Mutations in a minibinder against a Chlamydiota peptide chain release factor domain-containing protein

The target was a peptide chain release factor domain-containing protein from Chlamydiota, possibly a single domain of it.

Target sequence: MGALPEKRREPQMEEFLNHFEELQNDMLNIEQILNEREKSGSSFDTIAKELESLKEDAEDRLLDMQQLFNQNPTLFPKHTEKLLFQCNSLLQNLHPDYLSQKRWSFQARLLSDFRKNLS

Starting binder sequence: MLELFREFIAALREAPPEEREAVVRQGRREARKEIRENPDIEDSVAELAERFFSLALDLLEDGDYPAALEAAEKMRDYLEAKEDNN

All structures and binding outcomes were computed predictions, and none was checked by experiment.

Trial 1, L48Y+A71D, was predicted to stabilize the complex. On binder helix 3, Tyr48 kept the leucine's contacts with target Arg109 and Leu110 and also reached Asp113. On helix 4, Ala71 had only grazed target Phe106, whereas Asp71 lay against it, formed a salt bridge with Arg103 and hydrogen-bonded to Gln107. Greater reach and complementary charge may both have helped, and the pair entered the working design together.

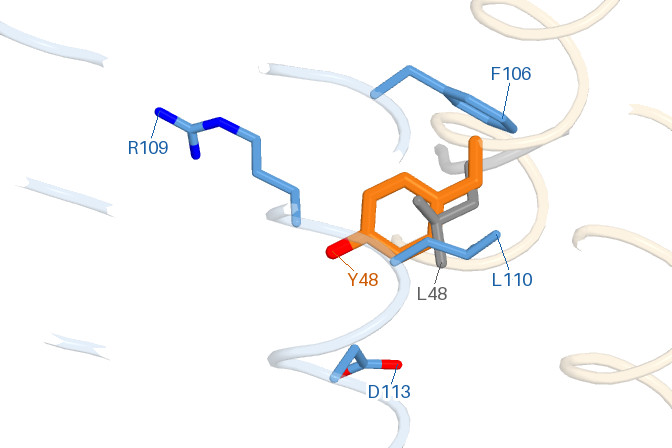
L48Y is shown with the old side chain in gray, the new one in orange, and target Phe106, Arg109, Leu110 and Asp113 in blue. Only one of the repeated predictions is pictured each time, with dashes for its possible hydrogen bonds; the discussion ignores those that don't recur across predictions.

In trial 2, A67P was predicted to destabilize the complex severely. Binder Ala67, in helix 4, had made only marginal contact with target Arg103, and the variant could not be placed reliably on the target. Proline lacks the backbone amide hydrogen used in helical bonding, so a disturbed helix was a likely cause. The mutation was dropped.

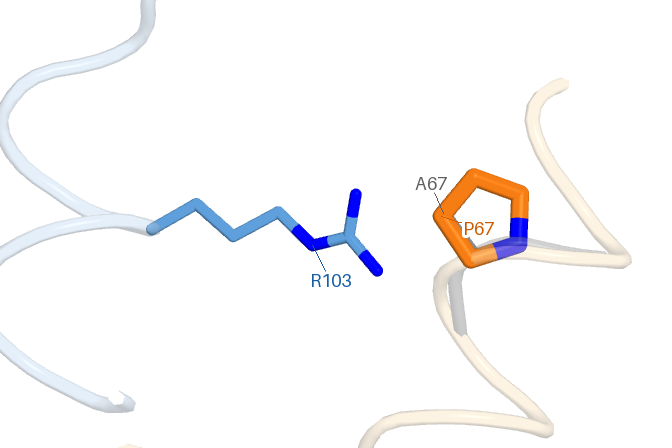
A67P is overlaid on the earlier design's pose beside target Arg103.

E70P+D84V, in trial 3, was predicted to diminish binding sharply and was discarded. In helix 4, binder Glu70 had formed a salt bridge with target Arg103, while binder Asp84 had paired with target Lys78 and hydrogen-bonded to His79. No dependable bound arrangement emerged. Either a proline within the helix or the removal of these acids could have been responsible.

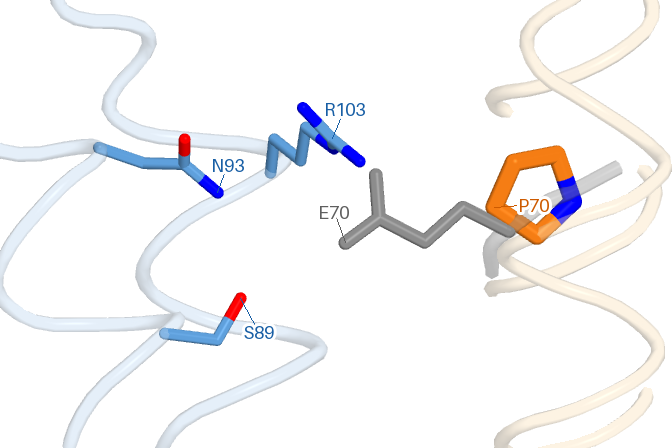
E70P is overlaid on the earlier design's pose near target Ser89, Asn93 and Arg103.

Trial 4 introduced R51E+K74L, which was predicted to boost binding. Binder Arg51, on helix 3, had hydrogen-bonded to target Ser105 but sat near the like charge of Arg109. Glu51 formed a salt bridge with that arginine and rested against target Phe106. On helix 4, Leu74 gave up the lysine's hydrogen bond to target Gln107 but stayed in contact and added Leu110 and Leu111. Charge reversal and better hydrophobic cover were both plausible contributors, and both mutations joined the working design.

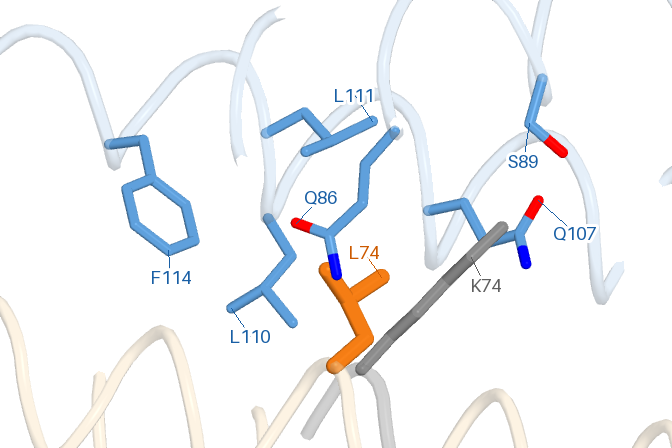
K74L is shown with target residues including Gln107, Leu110 and Leu111.

A large loss of predicted binding followed L74I+Y78M in trial 5. Binder Ile74 touched target Gln86 and Gln107 but no longer Leu110 or Leu111. A helical turn away, binder Tyr78 had covered target Leu110, Asp113 and Phe114, of which Met78 retained only Leu110. Thinner coverage of this largely hydrophobic patch probably explained the result, and neither mutation was kept.

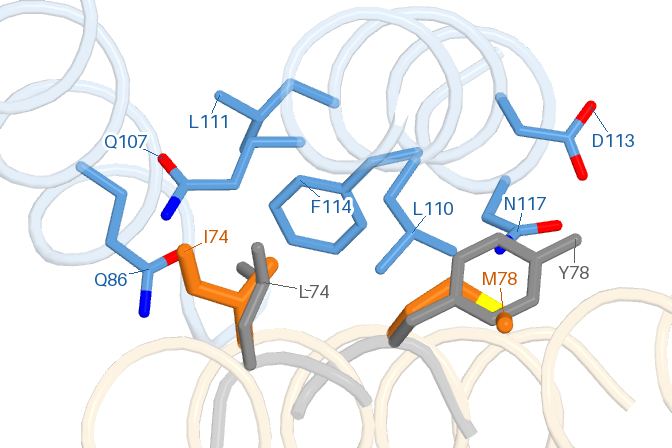
L74I+Y78M appears with target residues including Gln107, Leu110, Leu111 and Phe114.

Y78V alone, in trial 6, left predicted binding about the same and was not adopted. Like the methionine, binder Val78 contacted only target Leu110, while binder Tyr48 moved its hydrogen bond from target Asp113 to the Arg109 backbone. The ring at position 78 thus seemed dispensable. This cast suspicion on Ile74 in the preceding trial, although methionine and valine need not behave alike.

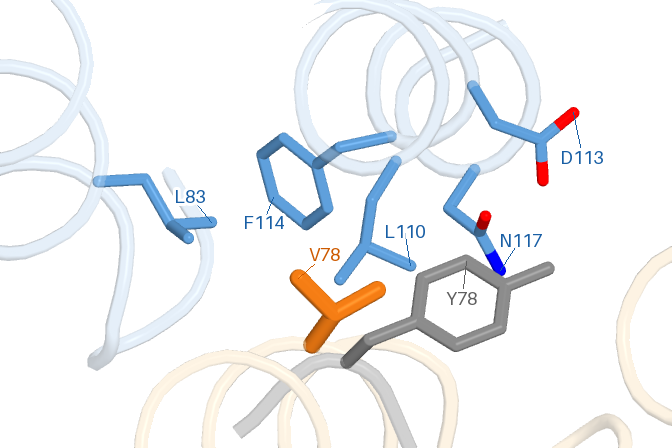
Y78V is shown with target residues including Leu110, Asp113 and Phe114.

In trial 7, Y48V was predicted to diminish binding. Binder Tyr48 had lain against target Phe106, Leu110 and Asp113 and donated a hydrogen bond to the aspartate, but Val48 reached only Arg109 and Leu110. Binder Tyr78 and Lys82 picked up polar contacts with target Asp113, apparently without making up the difference. The result suggested that a larger side chain suited position 48, and the tyrosine stayed.

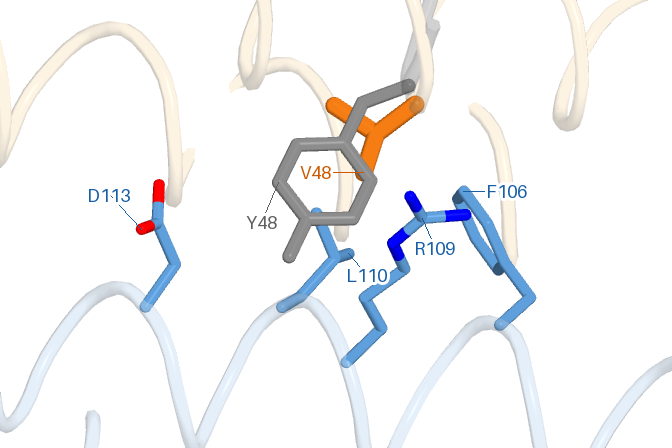
Y48V appears beside target Phe106, Arg109, Leu110 and Asp113.

Trial 8, D64H, was predicted to stabilize the complex greatly. Asp64, in the binder loop between helices 3 and 4, had made no persistent contact with the target. His64 settled against target Asp97 and Tyr98 and hydrogen-bonded to the Asp97 backbone, and binder Glu70 gained a hydrogen bond to target Asn93. Replacing an acid with a polar ring probably let the binder engage this aspartate-bearing target loop, extending the interface. D64H was carried into the working design.

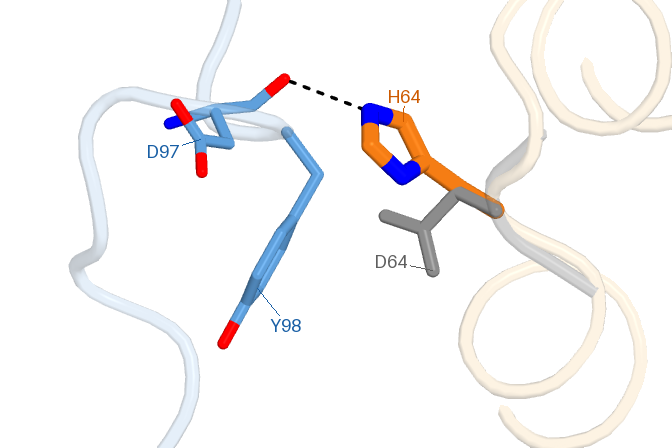
D64H is shown with target Asp97 and Tyr98, with the old binder overlaid on the new pose.

Predicted stability was essentially unchanged by K82V in trial 9. Binder Lys82, near the end of helix 4, had leaned on target Asn117, which Val82 only brushed. This peripheral contact appeared to matter little, and the working design kept its lysine.

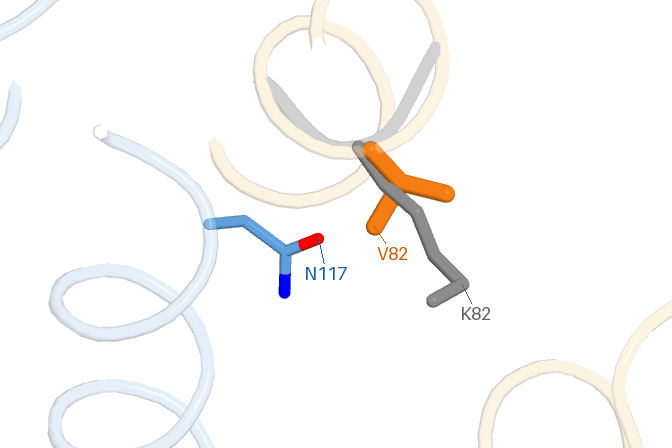
K82V is shown next to target Asn117.

Trial 10 combined Y48H+E70A and made no appreciable difference to predicted binding. Binder His48 preserved the hydrogen bond to target Asp113 and the contact with Leu110, but lost Phe106 and Arg109. Binder Ala70 gave up the glutamate's links to target Asn93 and Arg103. The contacts did not explain why these losses were tolerated. The pair was not retained.

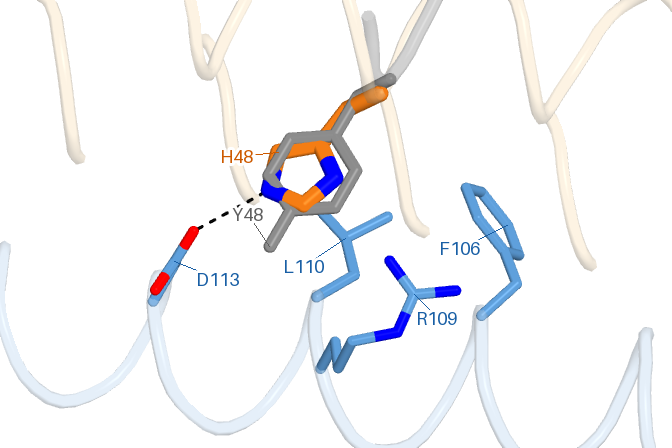
Y48H appears with target Phe106, Arg109, Leu110 and Asp113.

With L59K+E73P, trial 11 was predicted to destabilize the complex drastically. Binder Leu59, on helix 3, had rested against target Arg103, and binder Glu73 had scarcely reached target Gln86. The variant's position on the target was too uncertain to interpret. Proline may have distorted helix 4, or the new lysine may have been repelled by Arg103. Both were rejected.

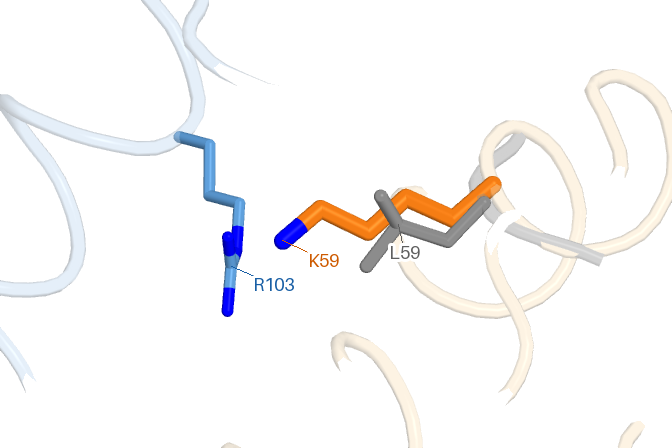
L59K is overlaid on the earlier design's pose next to target Arg103.

E51Q+L59W was predicted to diminish binding in trial 12 and was set aside. Binder Gln51 still touched target Phe106 but, being neutral, lost the salt bridge to Arg109. Binder Trp59 kept the contact with target Arg103 and added Tyr98, while binder His64 no longer nestled against target Asp97. The missing charge, crowding near the loop, or both could have accounted for the decline.

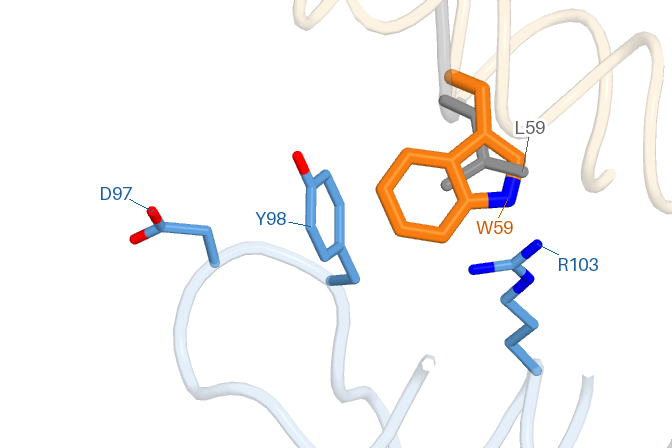
L59W is shown with target Asp97, Tyr98 and Arg103.

Trial 13 tested D71N+K82R, which was predicted to destabilize the complex. Binder Asn71 retained the hydrogen bond to target Gln107 and touched Phe106, but lost the salt bridge to Arg103, which also slipped away from binder Leu59. Binder Arg82 met target Asn117 as the lysine had. Loss of charge at position 71 was therefore the likelier cause, and the working design stood.

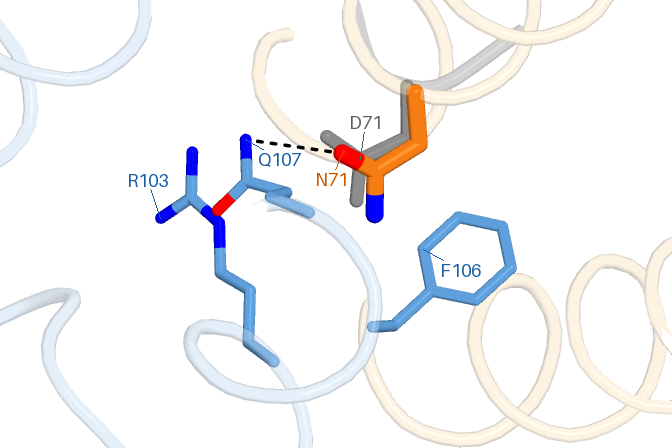
D71N appears beside target Arg103, Phe106 and Gln107.

In trial 14, D71S+E80T lowered predicted binding. Binder Ser71 lacked the aspartate's bonds to target Arg103 and Gln107 and only skimmed the surface. Farther along helix 4, Thr80 lost the salt bridge that binder Glu80 had made with target Lys82. Each mutation removed an acid facing a basic target residue, so their effects could not be separated, and neither was kept.

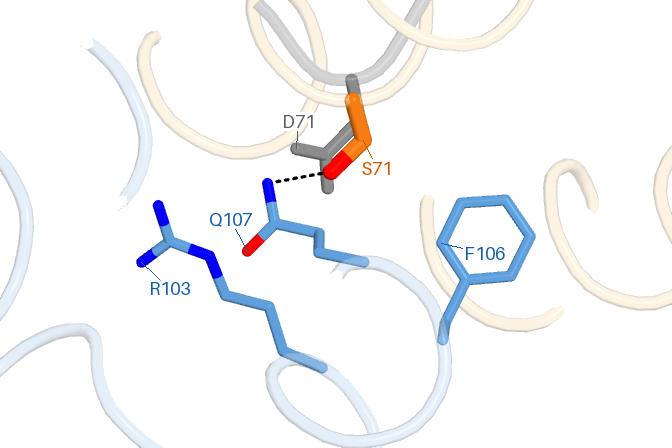
D71S is shown with target Arg103, Phe106 and Gln107.

Y48H+A81V, in trial 15, was predicted to destabilize the complex and was dropped. Binder His48 again held only target Leu110 and Asp113. On helix 4, Val81 kept the alanine's contacts with target His79 and Phe114 and added Asn117. Because Y48H had been tolerated alongside E70A, a poor fit of the branched valine was a reasonable inference, although its contacts revealed no defect.

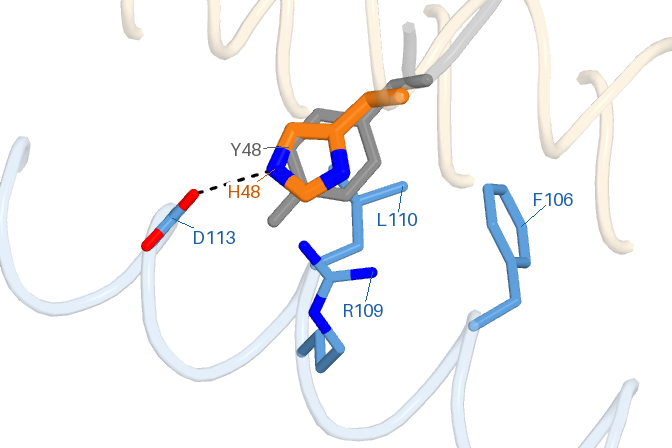
Y48H is shown among target Phe106, Arg109, Leu110 and Asp113.

Trial 16, L55R, was predicted to diminish binding. Leu55, on binder helix 3, had lain across target Lys102, Arg103 and Phe106. Arg55 lost the phenylalanine and brought a positive charge close to the basic residues, and the salt bridge from binder Asp58 to target Lys102 disappeared. Repulsion and poorer nonpolar contact probably both contributed, and the leucine remained.

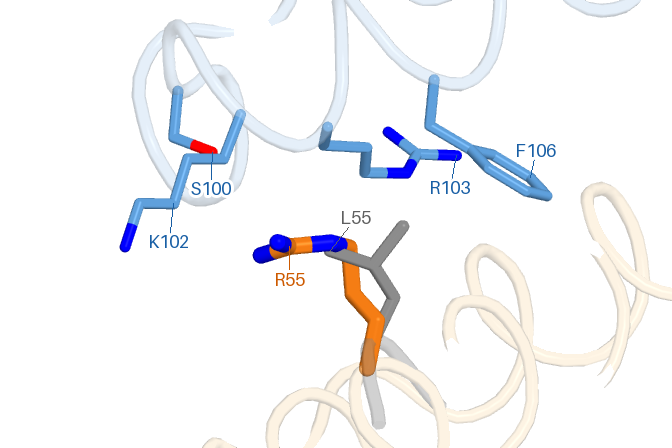
L55R appears with target Ser100, Lys102, Arg103 and Phe106.

For L74Q+M75W in trial 17, the prediction was a far less stable complex. Binder Leu74 had contacted target Gln86, Gln107, Leu110 and Leu111, and the adjacent Met75 had covered target Phe106 and Leu110. No trustworthy placement was obtained for the variant, which was discarded. A polar amide at this hydrophobic center, an oversized indole beside it, or both may have prevented a close fit.

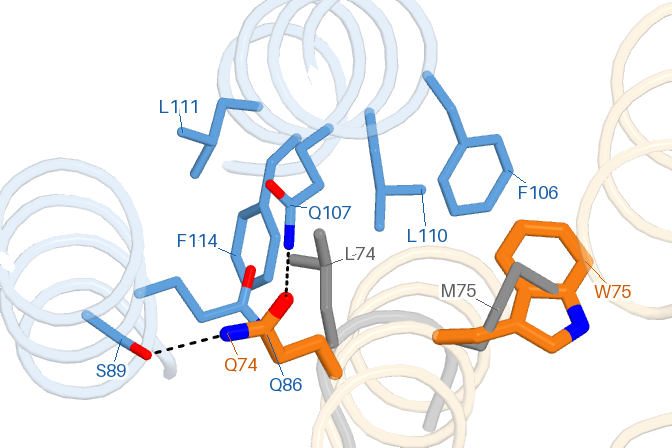
L74Q+M75W is shown with target residues including Phe106, Gln107, Leu110 and Leu111.

Trial 18 made the mutations Y48F+D71S, which were predicted to diminish binding. Binder Phe48 covered the same target residues as tyrosine without its hydrogen bonds, and binder Tyr78 bonded to target Asp113 instead. Binder Ser71 again lost the bonds to target Arg103 and Gln107. Every replacement of Asp71 had accompanied a decline, which implicated that position without isolating it. The working design was left as it was.

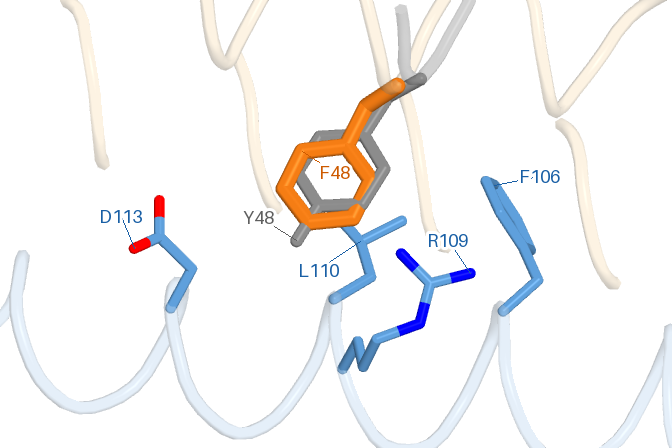
Y48F appears beside target Phe106, Arg109, Leu110 and Asp113.

In trial 19, Y48F+L55Q was predicted to be roughly neutral for binding and was not adopted. Binder Phe48 behaved as before, and binder Gln55 stayed against target Lys102 and Phe106 while losing Arg103. Unless the mutations offset each other, the Tyr48 hydroxyl was dispensable and position 55 accepted a neutral polar side chain more readily than a positive one.

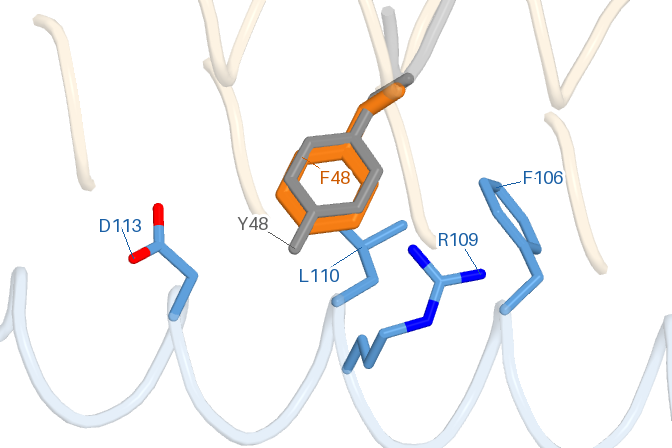
Y48F is shown with target Phe106, Arg109, Leu110 and Asp113.

The best design overall was the working design from trial 8, carrying L48Y+R51E+D64H+A71D+K74L. It was predicted to bind far better than the starting design, and its interface was modelled with confidence.

Final binder sequence: MLELFREFIAALREAPPEEREAVVRQGRREARKEIRENPDIEDSVAEYAEEFFSLALDLLEDGHYPAALEDAELMRDYLEAKEDNN

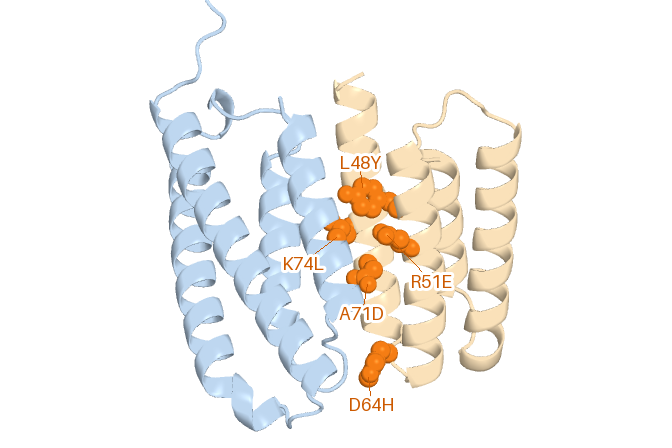
The whole final complex is shown with the target in pale blue, the binder in pale orange and the side chains that differ from the start as orange spheres.

Overall, the predictions favored a binder that covered the target's hydrophobic Phe106, Leu110 and Leu111 and met the surrounding basic residues with acids. Binder Leu74 and Met75 occupied that center, supported by Phe52 and an uncharged residue at position 55. Position 48 appeared to prefer an aromatic ring, with phenylalanine or histidine matching tyrosine in some combinations. The best-supported acids were binder Glu51, facing target Arg109, and binder Asp71, facing target Arg103, although neither was tested alone. The clearest gain from a single mutation came from histidine at binder position 64, against target Asp97 and Tyr98.

Binder positions 78 and 82 tolerated valine, and position 70 tolerated alanine in a paired mutation. The predictions disfavored every variant with proline in helix 4, as well as valine at position 48 and arginine at position 55. Paired mutations further argued against neutralizing Glu51 or Asp71, replacing Leu74, or adding bulk at positions 75 and 81.